Researcher: The target is 8-oxo-dGTP diphosphatase from a Deltaproteobacteria bacterium: MKTLVVTAGLIRDGSQRVLLAKRSEGRFKGCWEFPGGKLEEDESPEDCLRRELREELGVEVTVEGIEEAVWMPYGEFNLLLLLYRCELKAGEPRPLGCDGVRWFRPEELEGLEMPPADVEVARRLRNRWASAAG

The starting design is an 80-residue minibinder: SLKEQLIRKLERIIGKVEVPDVKFVLKVVLEFVKASSYDMALEVLGWLKGAVAKDPEVERRTGKLIQEAEEAVEEFVRAQ

Folding the sequences together gives this model.
């Protein structure tokens, strides 16, 4: 029972867009994903996320709280994806550890090429946002 | 406090877990309890329980400890 824990950031701008990063390698190369990375044994999820976003995007964030979590069984291992609400504190996002960064409107997430766990996260977010707007 | 008692109980349970991936996920559960994110802690526990149930050796080694952790969080939440 191999389990990978990944922290990711939900970063929004003033136009309610979300920041995604384009994966540079591996199984989902070329897919858009919520930026973040693997949780290490001796760090909190919040510290992990701050470190990862600094390394991948060159930004400092305030981590505000857990927004969503998804468990995705991939057969030979499980993925626990933890999405935290984040606010940009300093820096402009740059693709330092990925193939691109881009702001997306919520409606653009549907049909976007994303890893399965990120697809499920995006679906839950859009449903919640639609319910809050209604 | 009841929250501090819950945290100590979870720490003891985690200390007994011998399967590294189960222990790692339980540490995430503990972080959610510390942050008062109890619904999220219970969701993760439910997923962990379901995943462990599919692996008979891991379930034999950890199933009781996971159940104890879940019951502890549930009992605390009901007491609120």
């Amino acid at each position: 029972m191999k389990t990978l824990v990944v922290t990711a950031g939900l970063i929004r701008d003033g136009s309610q867009r979300v920041l995604l990063a384009k994966r540079s390698e591996g199984r989902f190369k070329g897919c858009w994903e919520f930026p973040g990375g693997k949780l290490e044994e001796d760090e909190s999820p919040e510290d992990c996320l701050r470190r990862e976003l600094r390394e991948e995007l060159g930004v400092e964030v305030t981590v505000e709280g857990i927004e969503e979590a998804v468990w995705m069984p991939y057969g030979e291992f499980n993925l626990l994806l933890l999405l935290y609400r984040c606010e940009l504190k300093a820096g402009e996002p740059r693709p330092l550890g990925c193939d691109g960064v881009r702001w997306f409107r919520p409606e653009e997430l549907e049909g976007l090429e994303m890893p399965p766990a990120d697809v499920e996260v995006a679906r839950r977010l859009r449903n919640r946002w639609a319910s809050a707007a209604g | 406090s009841l929250k501090e008692q819950l945290i100590r109980k979870l720490e003891r349970i985690i200390g007994k877990v011998e399967v590294p991936d189960v222990k790692f996920v339980l540490k995430v559960v503990l972080e959610f309890v510390k942050a008062s994110s109890y619904d999220m802690a219970l969701e993760v526990l439910g997923w962990l329980k379901g995943a462990v149930a599919k692996d008979p050796e891991v379930e034999r080694r950890t199933g009781k400890l996971i159940q104890e952790a879940e019951e502890a969080v549930e009992e605390f939440v009901r007491a609120q």

Where do they meet?

Modeller: The binder's second and third helices lie across target strands bearing Val5, Ile66 through Trp71, Leu80 and Leu82, with the target's Met1, Glu46 and Arg124 nearby. All structures and binding effects here are computed, and none has been tested experimentally. Each step is compared with the reference, the best design so far.

Researcher: The first step gives the binder asparagine in place of Asp21, phenylalanine in place of Met40, valine in place of Leu48 and tryptophan in place of Val52. Asp21 hydrogen-bonds to the target's Thr3 backbone, Met40 rests on its Ile66, Glu68 and Ala69, and the others graze its Met1. Does this sacrifice binding strength?

Modeller: Yes, predicted strength falls steeply, and no reliable pose emerges. The larger rings may crowd the interface, but no single replacement can be blamed.

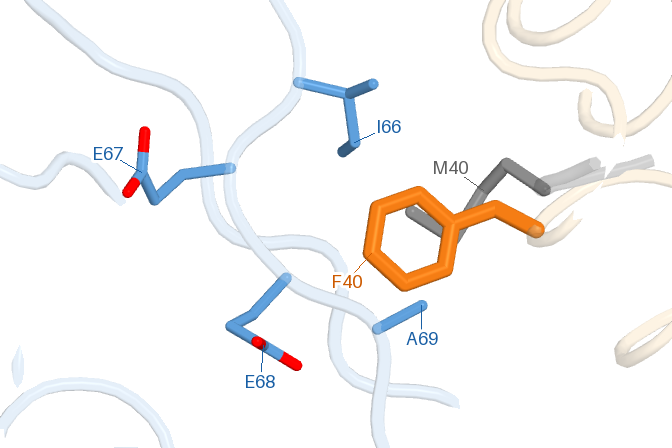
Phenylalanine in place of Met40 near target Ile66 to Ala69, with the old side chain gray, the new one orange and target residues blue. Throughout, dashed lines are the polar contacts of just the one model drawn; the description keeps to bonds found in a majority of the models.

Researcher: Binder Phe32 lies against the target's Ile66 and Leu82. Where does a variant with glycine in its place land?

Modeller: Far below the reference in the predictions. The binder sits differently, and Gly32 holds no lasting contact. Glycine probably both removes a hydrophobic anchor and loosens the helix.

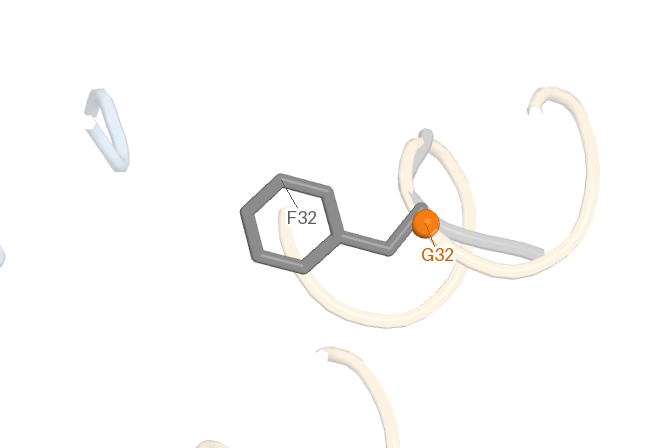
Glycine in place of Phe32, with the old binder laid onto the new pose.

Researcher: Binder Trp47 covers the target's Ala69, Val70, Trp71 and Leu80. Would tyrosine in its place bind weaker or stronger?

Modeller: Stronger, the prediction says, so this becomes the reference. Tyr47 gives up Leu80, keeps the other packing and hydrogen-bonds to the target's Ala69 backbone and Arg124. A ring with a hydroxyl seems to suit this partly polar patch.

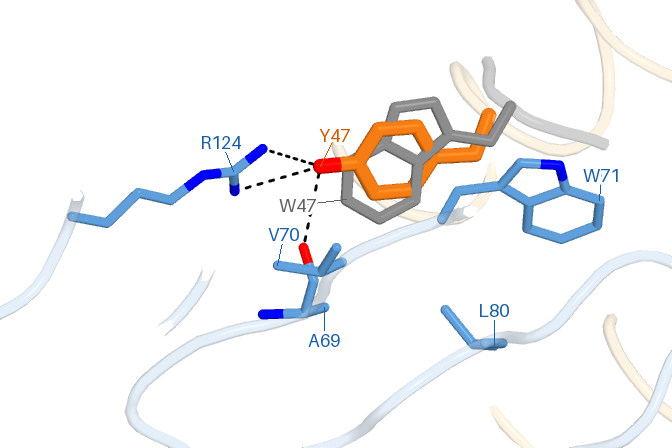
Tyrosine in place of Trp47, with target Ala69, Val70, Trp71, Leu80 and Arg124.

Researcher: Binder Glu43 forms a salt bridge with the target's Arg124. What consequence does tyrosine in its place have?

Modeller: Predicted binding becomes much weaker. Tyr43 packs on target Ala69 to Trp71 and hydrogen-bonds to Trp71 and Arg124, but binder Asp21, Val22 and Glu31 lose contacts. A second ring on the patch Tyr47 uses may shift the binder.

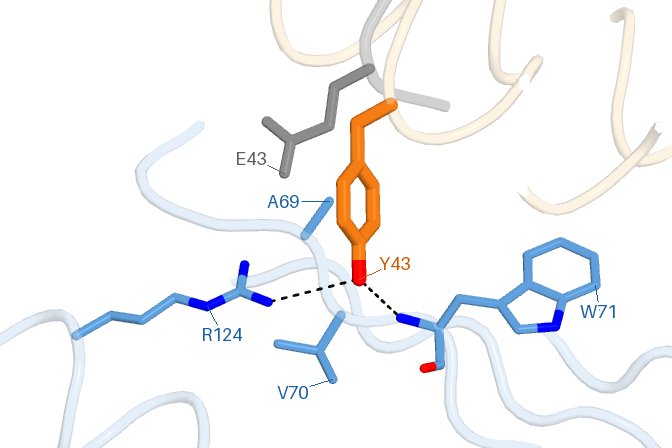
Tyrosine in place of Glu43, with target Ala69, Val70, Trp71 and Arg124.

Researcher: Binder Val22 sits against the target's Met1. True or false: tyrosine in its place would boost affinity.

Modeller: False; predicted affinity goes down. Tyr22 only brushes target Met1 and Thr3, and binder Asp21, Val25 and Glu31 lose packing, despite gains elsewhere. The ring may be too bulky here.

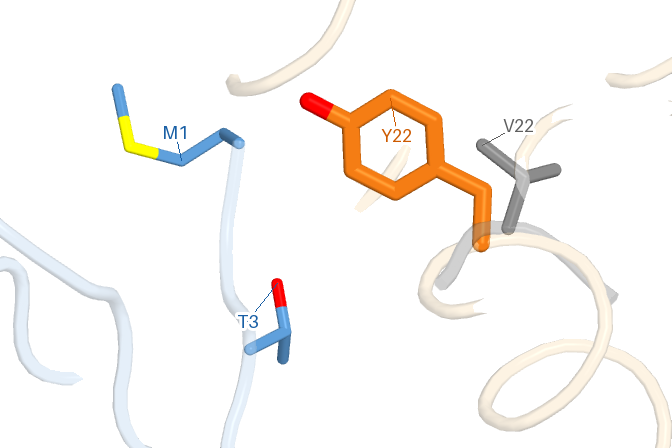
Tyrosine in place of Val22, with target Met1 and Thr3.

Researcher: Ser37, in a binder loop, grazes the target's Ile66. Does leucine in its place cost binding strength?

Modeller: Yes, a great deal in the model. Leu37 packs on Ile66, while binder Val22 and Glu31 lose target Met1 and Pro45. The contacts don't readily explain so large a drop.

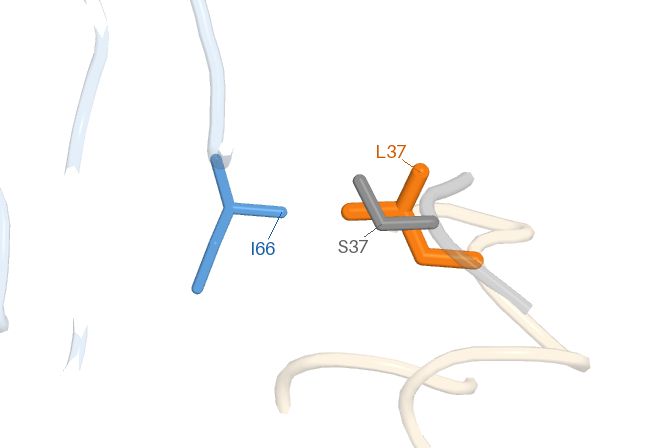
Leucine in place of Ser37, with target Ile66.

Researcher: Where does leucine in place of binder Phe32, which touches target Ile66 and Leu82, land?

Modeller: Above the reference in predicted binding, and it is carried forward. Leu32 keeps only Ile66. Unlike glycine, it still offers hydrophobic bulk and favors a helix, and it may fit more easily than the ring.

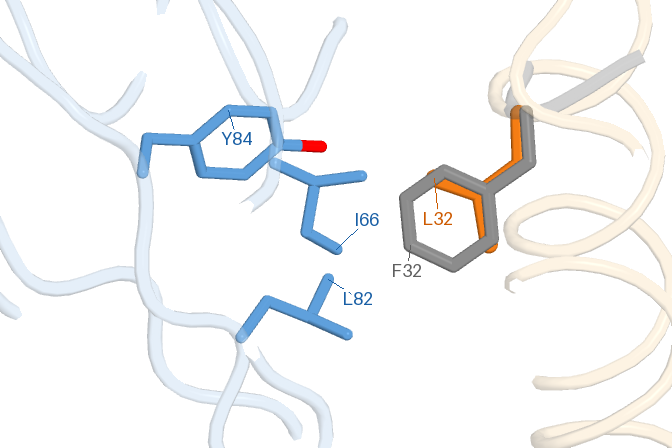
Leucine in place of Phe32, with target Ile66, Leu82 and Tyr84.

Researcher: Binder Arg61 has no lasting target contact. Would lysine in its place bind weaker or stronger?

Modeller: Probably neither; the predictions are roughly equal and the reference stays. Lys61 keeps the charge and likewise stays clear of the target.

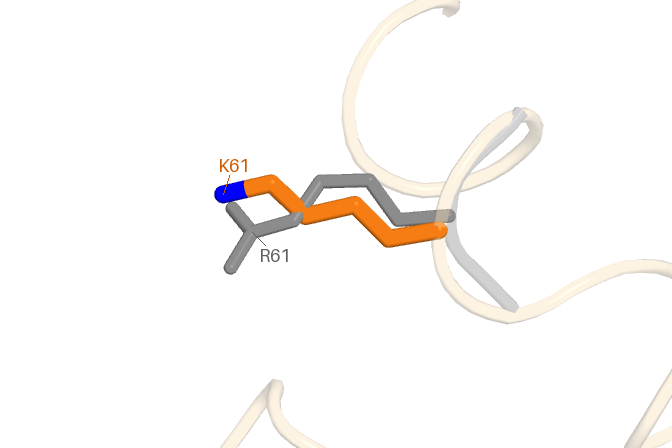
Lysine in place of Arg61, with no target residue close enough to draw.

Researcher: Next the binder takes threonine in place of Val22, arginine in place of Phe24, methionine in place of Val25 and histidine in place of Leu32. The old residues touch, respectively, the target's Met1; Val5, Leu39 and Glu41; Thr3 and Trp71; and Ile66. What is the consequence?

Modeller: Predicted binding becomes far weaker, with no trustworthy pose. Together they make a hydrophobic helix face more polar, which probably undermines its packing.

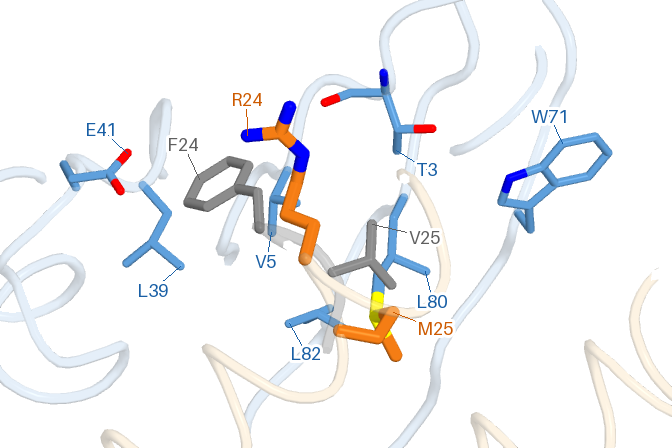
Arginine in place of Phe24 and methionine in place of Val25, with target residues including Thr3, Val5, Leu39 and Trp71.

Researcher: Now the binder takes alanine in place of Phe24, glycine in place of Tyr47, asparagine in place of Leu48 and isoleucine in place of Ala51. Phe24 touches target Val5, Leu39 and Glu41, Tyr47 bonds to Ala69 and Arg124, and the others border Trp71. True or false: affinity rises.

Modeller: False; predicted affinity plunges, and the binder cannot be placed reliably. Losing both rings is a plausible cause, though neither loss is isolated.

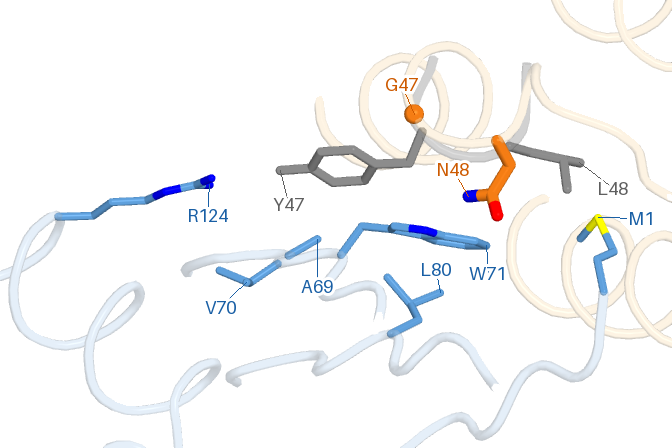
Glycine in place of Tyr47 and asparagine in place of Leu48, laid onto the earlier pose near target Met1, Ala69 to Trp71, Leu80 and Arg124.

Researcher: Consider isoleucine in place of binder Phe24, asparagine in place of Glu31, lysine in place of Glu43 and lysine in place of Arg61. Phe24 has those same partners, Glu31 touches target Pro45 near Glu46, Glu43 pairs with target Arg124, and Arg61 is free. Is strength sacrificed?

Modeller: No, predicted strength improves, and this becomes the reference. Ile24 keeps only target Val5. Asn31 trades a like-charge encounter with Glu46 for a hydrogen bond, and Lys43 bridges to target Glu68, though it sits near the positive Arg124. Better charge matching may explain the gain, but no replacement can take sole credit.

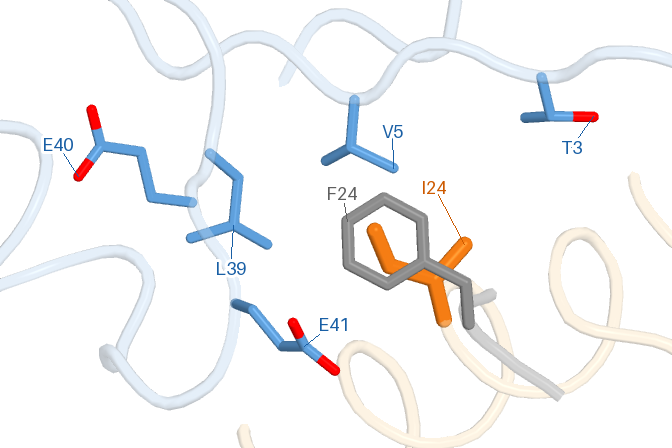
Isoleucine in place of Phe24, with target Thr3, Val5, Leu39, Glu40 and Glu41.

Researcher: Then the binder takes histidine in place of Asp21, arginine in place of Ile24, tyrosine in place of Val28 and arginine in place of Asn31. These touch, respectively, target Met1 to Thr3, Val5, Leu82, and Pro45 with Glu46. Where does it land?

Modeller: Far below the reference, as modelled, and in another pose. His21 moves to target Ile66, Arg24 pairs with Glu68, and Tyr28 and Arg31 reach Trp71. The larger side chains probably cannot fit the original arrangement.

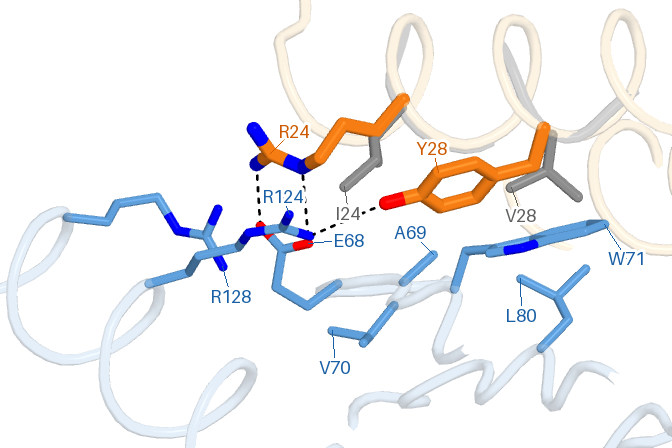
Tyrosine in place of Val28 and arginine in place of Ile24, with the old binder laid onto the new pose near target Glu68 to Trp71, Arg124 and Arg128.

Researcher: Would glutamate in place of binder Ser37, which skims target Ile66, bind weaker or stronger?

Modeller: Roughly equally in the predictions, so the reference stands. Glu37 packs on Ile66, while binder Val44 loses target Leu80. Leucine reaches Ile66 too, so that contact alone doesn't decide the outcome.

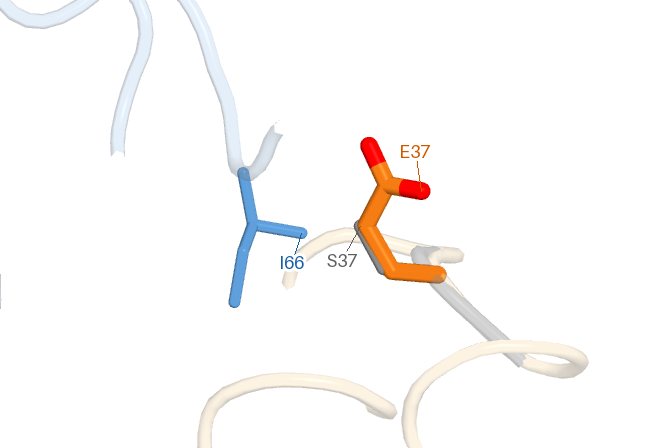
Glutamate in place of Ser37, with target Ile66.

Researcher: What follows from alanine in place of binder Asp21, leucine in place of Asn31, glutamine in place of Leu32 and asparagine in place of Asp55? The aspartates bond to the target backbone at Thr3 and Met1, Asn31 bonds to Glu46, and Leu32 touches Ile66.

Modeller: Predicted binding weakens sharply, leaving no dependable pose. Removing hydrogen-bonding groups while making a hydrophobic contact polar is the likely combined cause.

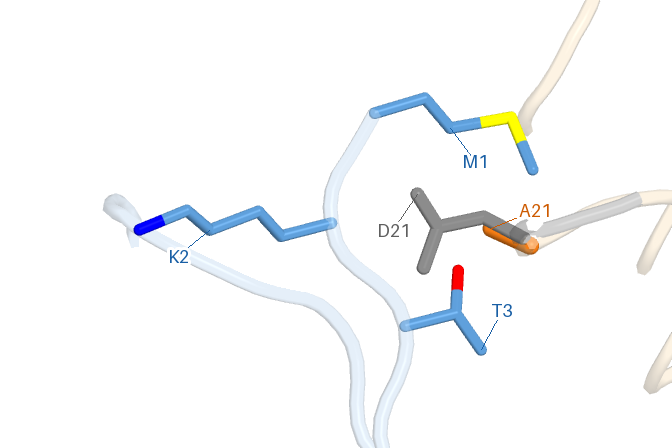
Alanine in place of Asp21, laid onto the earlier pose near target Met1, Lys2 and Thr3.

Researcher: Binder Tyr47 covers target Ala69 to Trp71 and bonds to Ala69 and Arg124. True or false: arginine in its place boosts affinity.

Modeller: False; computed affinity goes down. Arg47 holds only Trp71, through packing and a backbone hydrogen bond, and binder Lys43 loses its salt bridge. A flexible cation near target Arg124 seems a poor substitute for the ring.

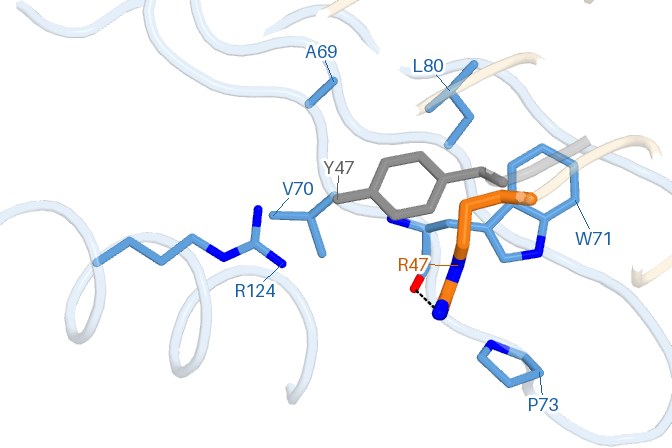
Arginine in place of Tyr47, with target Ala69 to Trp71, Pro73, Leu80 and Arg124.

Researcher: Take tyrosine in place of binder Leu32, leucine in place of Met40, phenylalanine in place of Tyr47 and glutamate in place of Leu48. Leu32 and Met40 share target Ile66, Tyr47 bonds to Ala69 and Arg124, and Leu48 grazes Met1 and Trp71. Is strength sacrificed?

Modeller: Yes, heavily in the prediction, and no convincing pose forms. The missing hydroxyl at 47 or a partly buried charge at 48 could contribute, but the effects can't be separated.

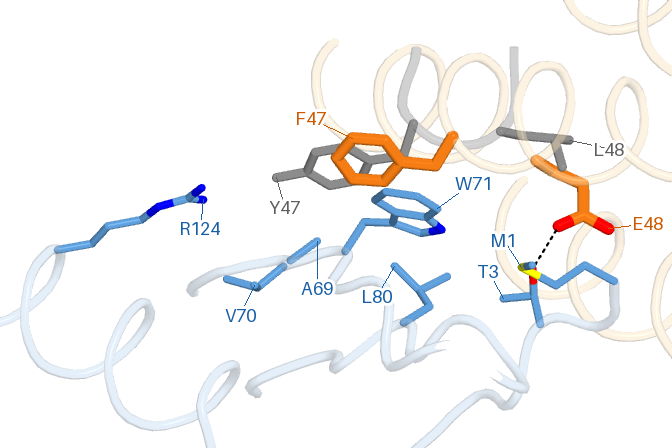
Phenylalanine in place of Tyr47 and glutamate in place of Leu48, with target Met1, Thr3, Ala69 to Trp71, Leu80 and Arg124.

Researcher: Binder Ala51 rests on target Trp71. Where does glutamine in its place land?

Modeller: On par in predicted binding, so the reference is kept. Gln51 also reaches target Met1 and Asn78, but binder Asp55 loses its bond to Met1. The changes may cancel.

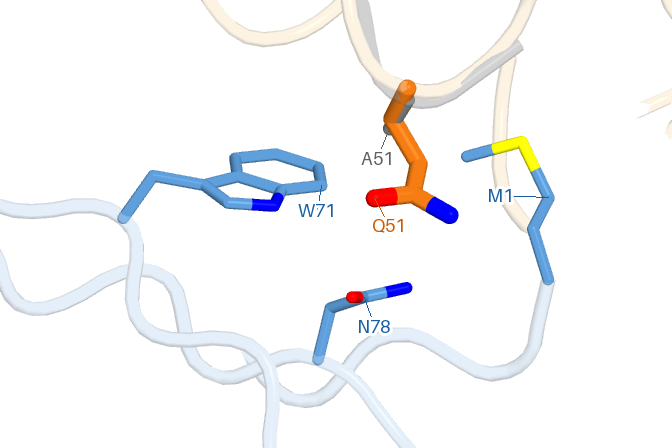
Glutamine in place of Ala51, with target Met1, Trp71 and Asn78.

Researcher: Binder Lys43 pairs with target Glu68, near Arg124. Would aspartate in its place bind weaker or stronger?

Modeller: Weaker, the model suggests. Asp43 finds no lasting partner, and binder Tyr47 loses packing on target Ala69 and Val70. Aspartate is probably too short to bridge to Arg124 as glutamate does.

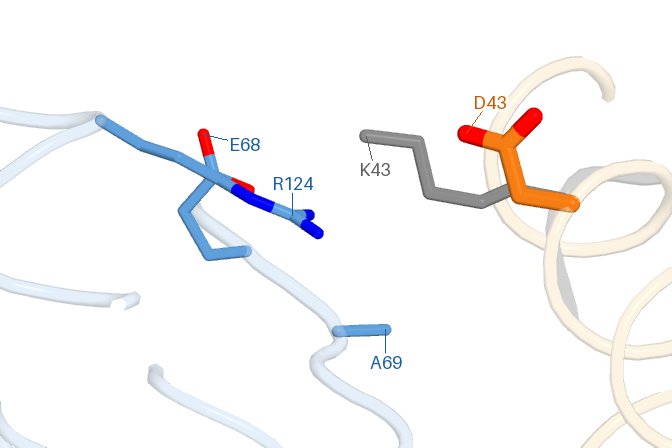
Aspartate in place of Lys43, with target Glu68, Ala69 and Arg124.

Researcher: Which design is best overall?

Modeller: The one with Ile24, Asn31, Leu32, Lys43, Tyr47 and Lys61, predicted to bind far better than the start and with a confidently modelled interface: SLKEQLIRKLERIIGKVEVPDVKIVLKVVLNLVKASSYDMALKVLGYLKGAVAKDPEVERKTGKLIQEAEEAVEEFVRAQ

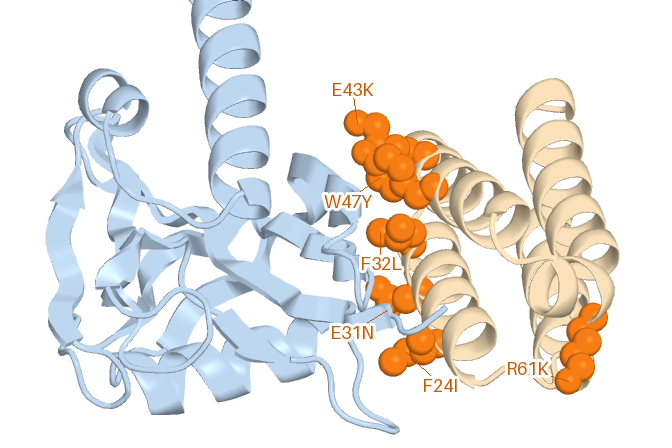
The final complex, with the target pale blue, the binder pale orange and side chains that differ from the start as orange spheres.

Researcher: What does this target want from a binder?

Modeller: The predictions favor tyrosine at binder position 47, covering target Ala69 to Trp71 and bonding to Ala69 and Arg124, and leucine at 32 against Ile66. Binder Val22, Ile24, Val25, Val28, Met40 and Val44 complete the hydrophobic face, while Asp21 and Asp55 hold the target's N-terminal backbone. Neutral, polar Asn31 facing Glu46 and long, charged Lys43 facing Glu68 are favored as part of a combination.

The predictions argue against tyrosine at 22 or 43, aspartate at 43, glycine at 32, leucine at 37, arginine at 47, and making the hydrophobic face broadly polar. An added contact seems worth little if it disturbs those already in place.